Side-chain swaps in a nanobody against an AraC family transcriptional regulator

The starting design is a 116-residue nanobody (VHH), modelled with all three CDRs and part of its framework lying across helices and strands of its target, an AraC family transcriptional regulator from Cytophagales (possibly a single domain of it). All structures and outcomes are computed, each effect coming from a comparison of predicted interfaces rather than from measurement.

Target: MKLLSITDFKDYSFDKKCDVVTIYSNYIMHREFPNGKAYLYHTGSFFIEVLYSSLHRKIQTINAFDDVRMLAPYAETVSLADLNF

Starting design: EVKLVESGGGLVQPGGSLRLSCAASGSLSRFFIVGWYRQTPGKQRDLVADILNSGNTNYGDSVKGRFTISRDNTKNTVYLQMNSLKPEDTAVYYCYGLYSSNKDYWGQGTQVTVSS

The predicted pose of the binder on its target:
Amino acid sequence: MKLLSITDFKDYSFDKKCDVVTIYSNYIMHREFPNGKAYLYHTGSFFIEVLYSSLHRKIQTINAFDDVRMLAPYAETVSLADLNF
Amino acid sequence: EVKLVESGGGLVQPGGSLRLSCAASGSLSRFFIVGWYRQTPGKQRDLVADILNSGNTNYGDSVKGRFTISRDNTKNTVYLQMNSLKPEDTAVYYCYGLYSSNKDYWGQGTQVTVSS
Repeated sequence: MKLLSITDFKDYSFDKKCDVVTIYSNYIMHREFPNGKAYLYHTGSFFIEVLYSSLHRKIQTINAFDDVRMLAPYAETVSLADLNF
Repeated sequence: EVKLVESGGGLVQPGGSLRLSCAASGSLSRFFIVGWYRQTPGKQRDLVADILNSGNTNYGDSVKGRFTISRDNTKNTVYLQMNSLKPEDTAVYYCYGLYSSNKDYWGQGTQVTVSS
């Protein structure tokens, strides 16, 4: 089975990107916004961030990245309780 | 054609329980998010609970701890278990789903009435 490349994914239609998110990727975590959430997935090769508006009940954006620096906002969700203090 | 059909509504006394079901005619796994909204006359539909394709759940503040959403992809069905029901839970409950291409679907609604 050939792994999906980030370059190919970025050229997909919105509908095809949604299929990759729902069928061919694994959820990692999310972060909260007023009226929405950002959901983080991984395909085995790269990350996908889905911005969902609960106010509009729509996926606003689907962004792919492989640069781990883009994970910084998600690192802020680690709590001291998870470190067994 | 994707269609959502609710069942399980009815009349129940305060403190009672009901389980709502929402059957999808298409593959439930193709929905990014599915859930339940409720509406009283003259008001907007309010989120009760939703569940992602990953299994993550979200609840409205007024139902947290009392209601549980779940999904069974093999039966193409979403469930809402409602415990410790209160008169303020009286509403029409709608099944909602956001399909993979940003297409939203609504069920016809099922009445839940909580009254002594």

Numbering is sequential along each chain, not an antibody scheme. In CDR1, R30 forms a salt bridge with target D19, and F32 sits among target V21, T22, Y39, Y41, V50, Y52 and I59. CDR2 meets target T22, Y27 and Y39. CDR3 runs along target R57, K58 and I59, while framework Y37 and W106 rest against that same arginine. Each design is made from, and compared with, the best so far, called the parent sequence.

1. With S101T and N102F in CDR3, predicted binding is much weaker. S101 only grazes target F14 and D15, but N102 lies against target F14, K58 and I59 and hydrogen-bonds to K58 and the I59 backbone. Phenylalanine is bulkier and lacks the side-chain amide, a plausible cost, although the swaps cannot be separated. The model cannot place this variant reliably.

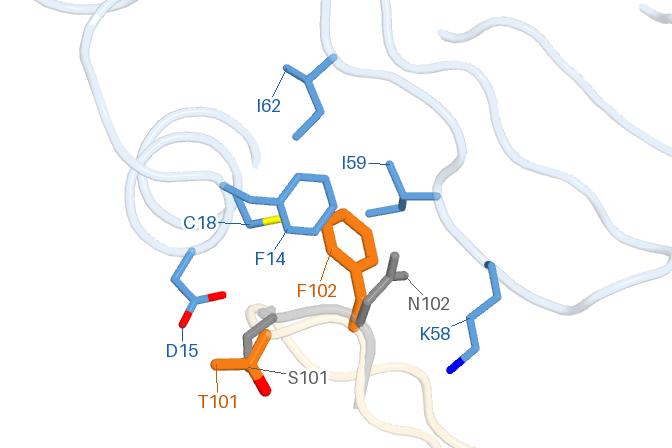
S101T and N102F, overlaid on the parent's pose near target F14, D15, K58 and I59, with old side chains gray, new ones orange and target residues blue. These views use one predicted model apiece and draw its polar contacts as dashes; the text counts only contacts that most of the models share.

2. The pair R30N and N102L comes out far behind in the prediction. Asparagine cannot keep R30's salt bridge to target D19, and leucine, though close to N102 in size, has no side-chain group to bond with the target backbone. Either loss could be responsible, and no dependable binding position emerges.

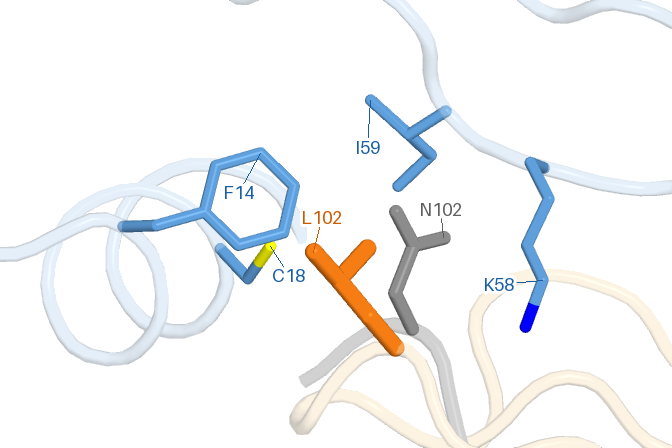
N102L, overlaid on the parent's pose beside target F14, C18, K58 and I59.

3. Combining R30S with L98I also makes predicted binding much weaker. Serine gives up the charge and reach that R30 offers target D19. In CDR3, L98 nestles against target Y52, K58 and I59, where isoleucine's earlier branch may fit differently. The variant's placement is too uncertain to show which swap matters.

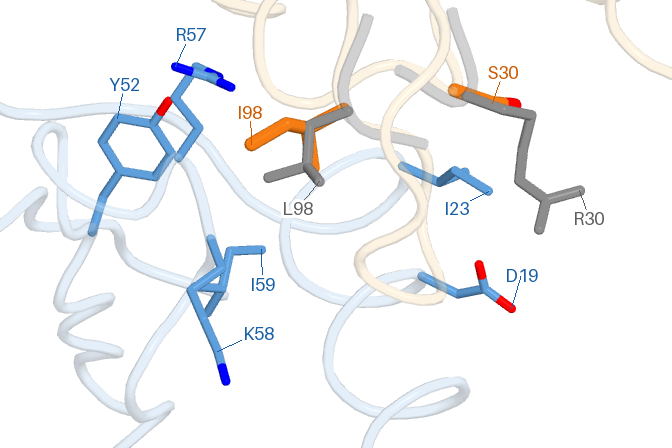
R30S and L98I with target D19, I23, Y52, K58 and I59.

4. Y96W, at the base of CDR3, comes out ahead in the prediction. Tyrosine lies against target R57 and hydrogen-bonds to its backbone; tryptophan keeps the contact without the bond. The broader ring probably offers the arginine a better surface, as aromatic faces often do for this flat, positive group. Y96W is carried forward in the new parent sequence.

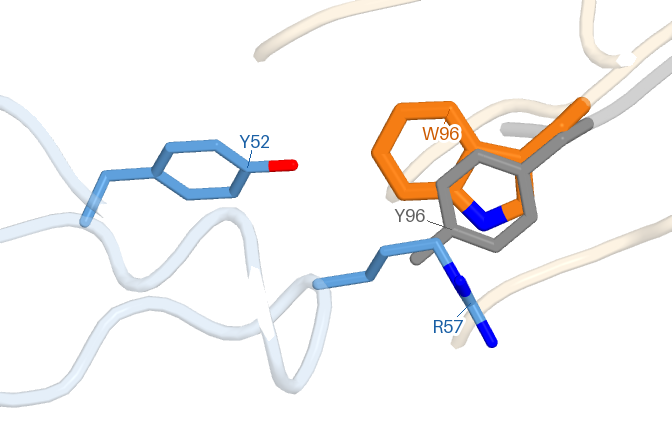
Y96W beside target R57 and Y52.

5. Predicted binding is weaker with F31R in CDR1. Both side chains merely brush target T22, but the neighbours suffer: R30 loses target I23, and F32 loses target V21 and Y41. The phenylalanine may therefore help by holding the loop in shape.

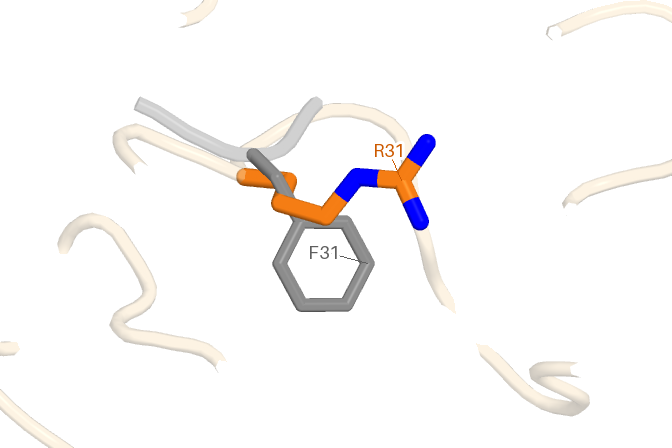
F31R, with no target residue near enough to be drawn.

6. R30Y together with I33Y falls far behind in the prediction. Y30 still touches target I23 but gives up the salt bridge to D19. Y33 keeps isoleucine's contact with target Y52 and adds a hydrogen bond to target Y39, yet F32 loses target V50 and Y52, and L98 loses target I59. The new bond apparently cannot offset the lost charge pair and the disturbed hydrophobic contacts.

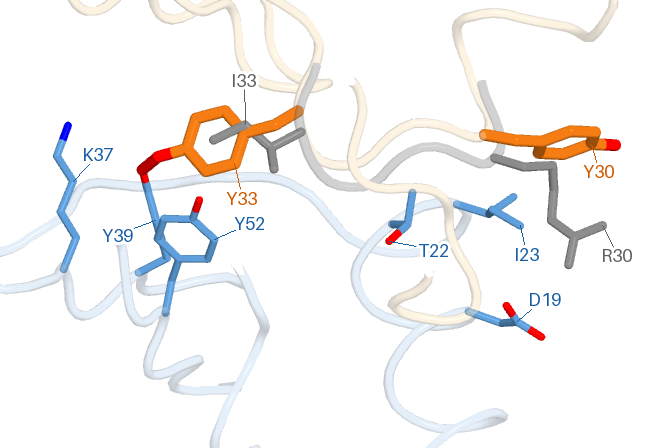
R30Y and I33Y with target D19, I23, Y39 and Y52.

7. L98K leaves predicted binding about the same. Lysine keeps target Y52 but trades K58 and I59 for R57, hydrogen-bonding to its backbone. Elsewhere, N53 gains a hydrogen bond to target Y41 and N56 reaches target Y39, while F32 loses target V21, Y39 and Y41. Gains and losses seem to cancel, with lysine's long carbon chain perhaps standing in for leucine. The parent sequence keeps L98.

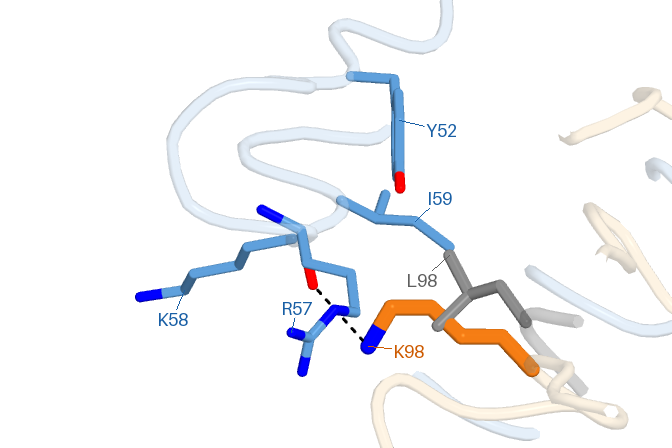
L98K among target Y52, R57, K58 and I59.

8. When S100Y and S101Y enter CDR3, predicted binding is much weaker. S100 touches target C18 and hydrogen-bonds to D19 in the parent sequence; Y100 retains only the C18 contact. Y101 presses on target D15, which serine only skims, and R30 loses target I23. Large rings may be too bulky where the loop passes this helix.

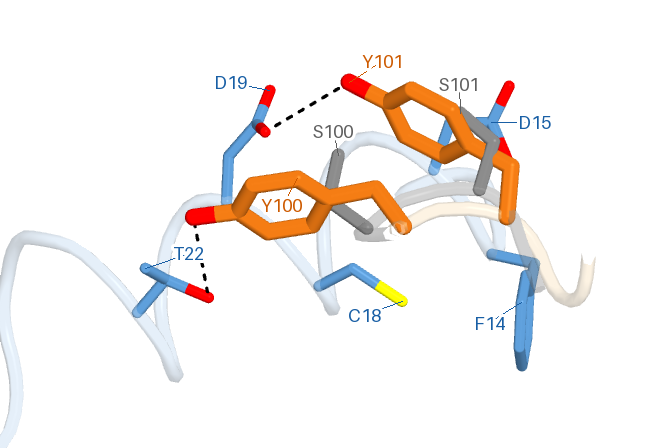
S100Y and S101Y next to target F14, D15, C18 and D19.

9. The design carrying L98D and S100T comes out far behind in the prediction. Aspartate puts a short, charged group where leucine meets target Y52, K58 and I59. Threonine keeps serine's hydroxyl but adds a methyl group near target C18 and D19. Losing the hydrophobic contact is a reasonable suspect, but the model finds no trustworthy arrangement and neither swap is tested alone.

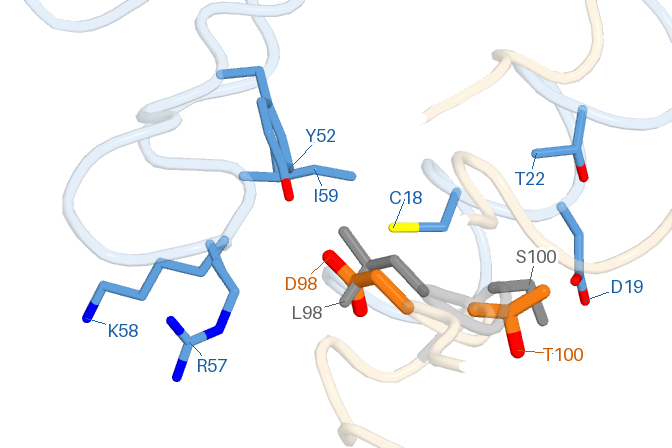
L98D and S100T with target C18, D19, Y52, K58 and I59.

10. N53L in CDR2 makes predicted binding much weaker. Asparagine hydrogen-bonds to the backbone of target T22, whereas leucine can only lean against that residue. Since the two are similar in size, the likely cost is covering a polar backbone group without giving it a partner.

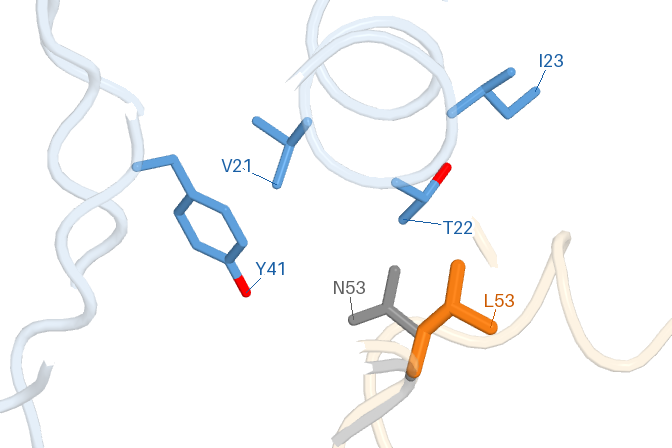
N53L near target V21, T22, I23 and Y41.

11. F32D drops far behind in the prediction. The phenylalanine ring fills a hydrophobic patch formed by target V21, Y39, Y41, V50, Y52 and I59. Aspartate is too small to fill it and costly to strip of water, which probably explains why the model no longer settles on a binding position.

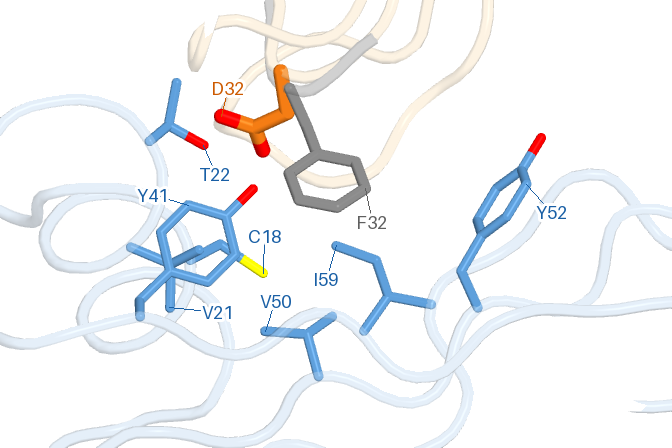
F32D, overlaid on the parent's pose among target V21, Y41, V50, Y52 and I59.

12. With N56V and S101G, predicted binding is stronger. In CDR2, valine rests on target Y27 as asparagine does, but brings a nonpolar surface to the ring. G101 lightly touches target F14, D15 and C18, where serine grazes only D15, so removing the side chain may let the loop settle against the helix. The contacts change little and do not show which swap helps. Both join the parent sequence.

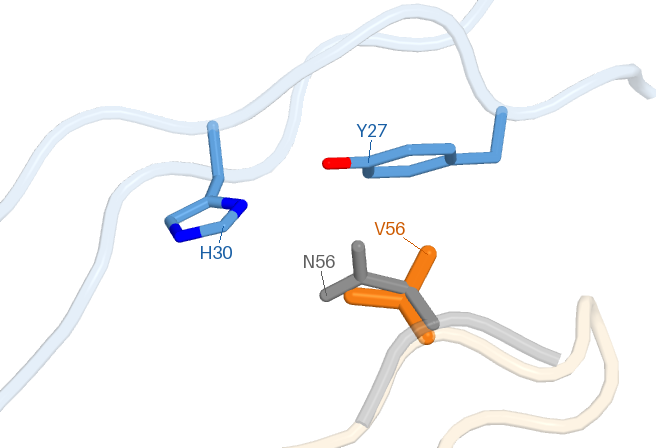
N56V beside target Y27 and H30.

13. R30I paired with D104F comes out far behind in the prediction. The parent sequence has salt bridges from R30 to target D19 and from D104, in CDR3, to target K58. Neither hydrophobic replacement can pair with a charge, and the variant's position on the target is left in doubt. The share of each loss is unknown.

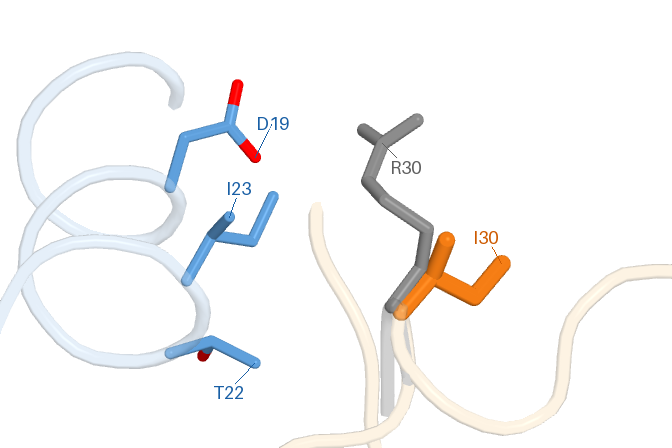
R30I, overlaid on the parent's pose near target D19, T22 and I23.

14. Predicted binding is essentially unchanged by I33L. Leucine touches target Y52 just as isoleucine does, and binder N58 loses a contact with target K37 at no evident cost. Either aliphatic shape seems to serve, and I33 stays.

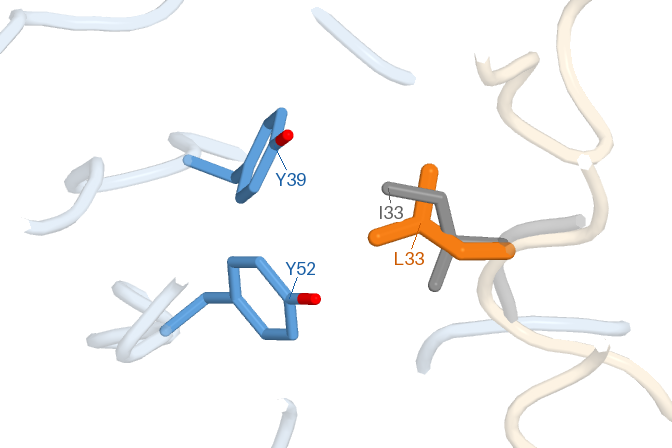
I33L next to target Y39 and Y52.

15. N53S with K103R comes out ahead in the prediction. Serine preserves the hydrogen bond to the target T22 backbone, unlike the leucine of design 10. K103 in CDR3 has no lasting target contact, but R103 forms a salt bridge with target D15. S100 also gains a hydrogen bond to the D15 backbone, while R30 loses target I23. The new bonds to D15 plausibly explain the gain, though neither swap is isolated. Both are carried forward.

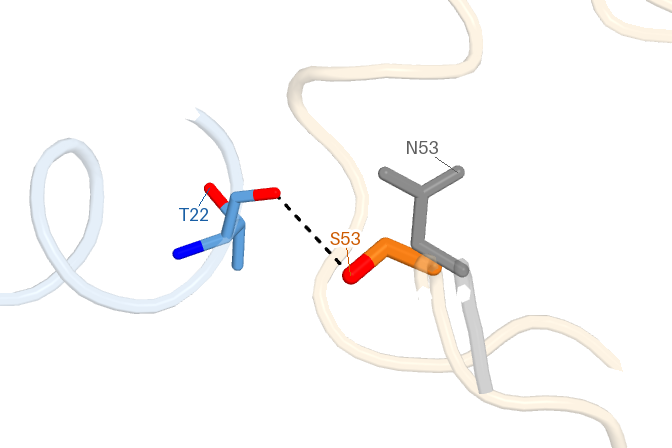
N53S beside target T22.

16. For L98S and G101E, predicted binding is much weaker. Serine gives up leucine's contacts with target Y52 and K58 and only brushes R57. E101 makes a backbone hydrogen bond to target D15 but brings its own negative charge close to that aspartate. S53 and S100 lose their bonds to the target backbone, and L52 loses target Y27. Lost hydrophobic contact and charge repulsion probably outweigh a new salt bridge from D104 to target R57.

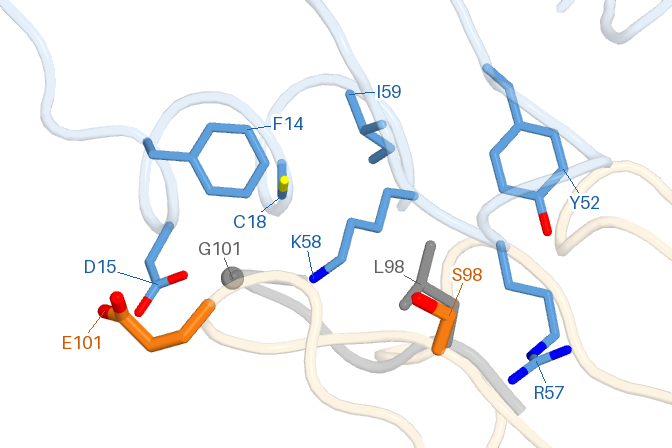
L98S and G101E with target F14, D15, Y52, R57 and K58.

17. The swaps F32M and L98N leave the design far behind in the prediction. Methionine is hydrophobic but lacks the rigid ring that F32 sets among the target's tyrosines and valines. Asparagine is shorter in reach or more polar than the residues so far tolerated at position 98, beside target Y52. With no credible placement for the variant, neither swap can be singled out.

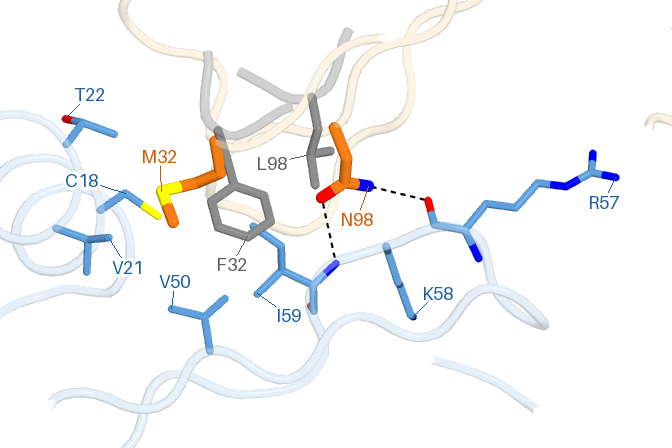
F32M and L98N with target V21, T22, V50, K58 and I59.

18. F31L combined with I33F gives much weaker predicted binding. L31 loses even the light touch on target T22. F33 reaches target Y39 as well as Y52, but F32 loses target Y52, L98 loses target K58, and S53 loses its bond to the target T22 backbone. As in design 6, a ring at position 33 may displace its neighbours, although the swap at position 31 could also contribute.

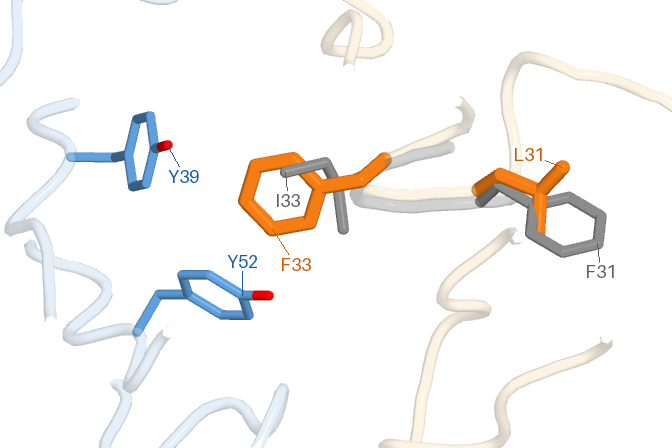
F31L and I33F, with target Y39 and Y52.

The best overall is design 15, which carries N53S, N56V, Y96W, S101G and K103R. Its predicted binding is much stronger than that of the starting design, and its interface is modelled with confidence.

Final design: EVKLVESGGGLVQPGGSLRLSCAASGSLSRFFIVGWYRQTPGKQRDLVADILSSGVTNYGDSVKGRFTISRDNTKNTVYLQMNSLKPEDTAVYYCWGLYSGNRDYWGQGTQVTVSS

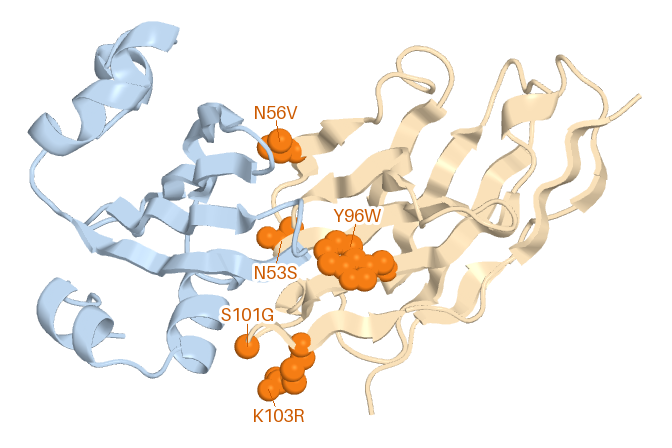
The whole final complex, with the target pale blue, the binder pale orange and side chains that differ from the start as orange spheres.

Against this target, the predictions favor an aromatic anchor at binder position 32, filling the patch around target V21, Y39, Y41, V50, Y52 and I59. Beside it they favor phenylalanine at 31, isoleucine or leucine at 33, and leucine at 98, where lysine does about as well. Tryptophan at 96 suits target R57 better than tyrosine, and position 53 appears to need a small polar side chain that bonds to the target T22 backbone.

Evidence for the remaining positions comes from paired swaps and is less certain. It favors complementary charges, with R30 facing target D19, R103 facing target D15 and D104 facing target K58. It also favors valine at 56 against target Y27, serine and glycine at 100 and 101 along the helix bearing target D15 and D19, and asparagine at 102 bonding to the target backbone. The predictions argue against a charge at 32, arginine at 31, a nonpolar residue at 53 and, more tentatively, rings at 33, 100 or 101, short polar residues at 98 and an acid near target D15.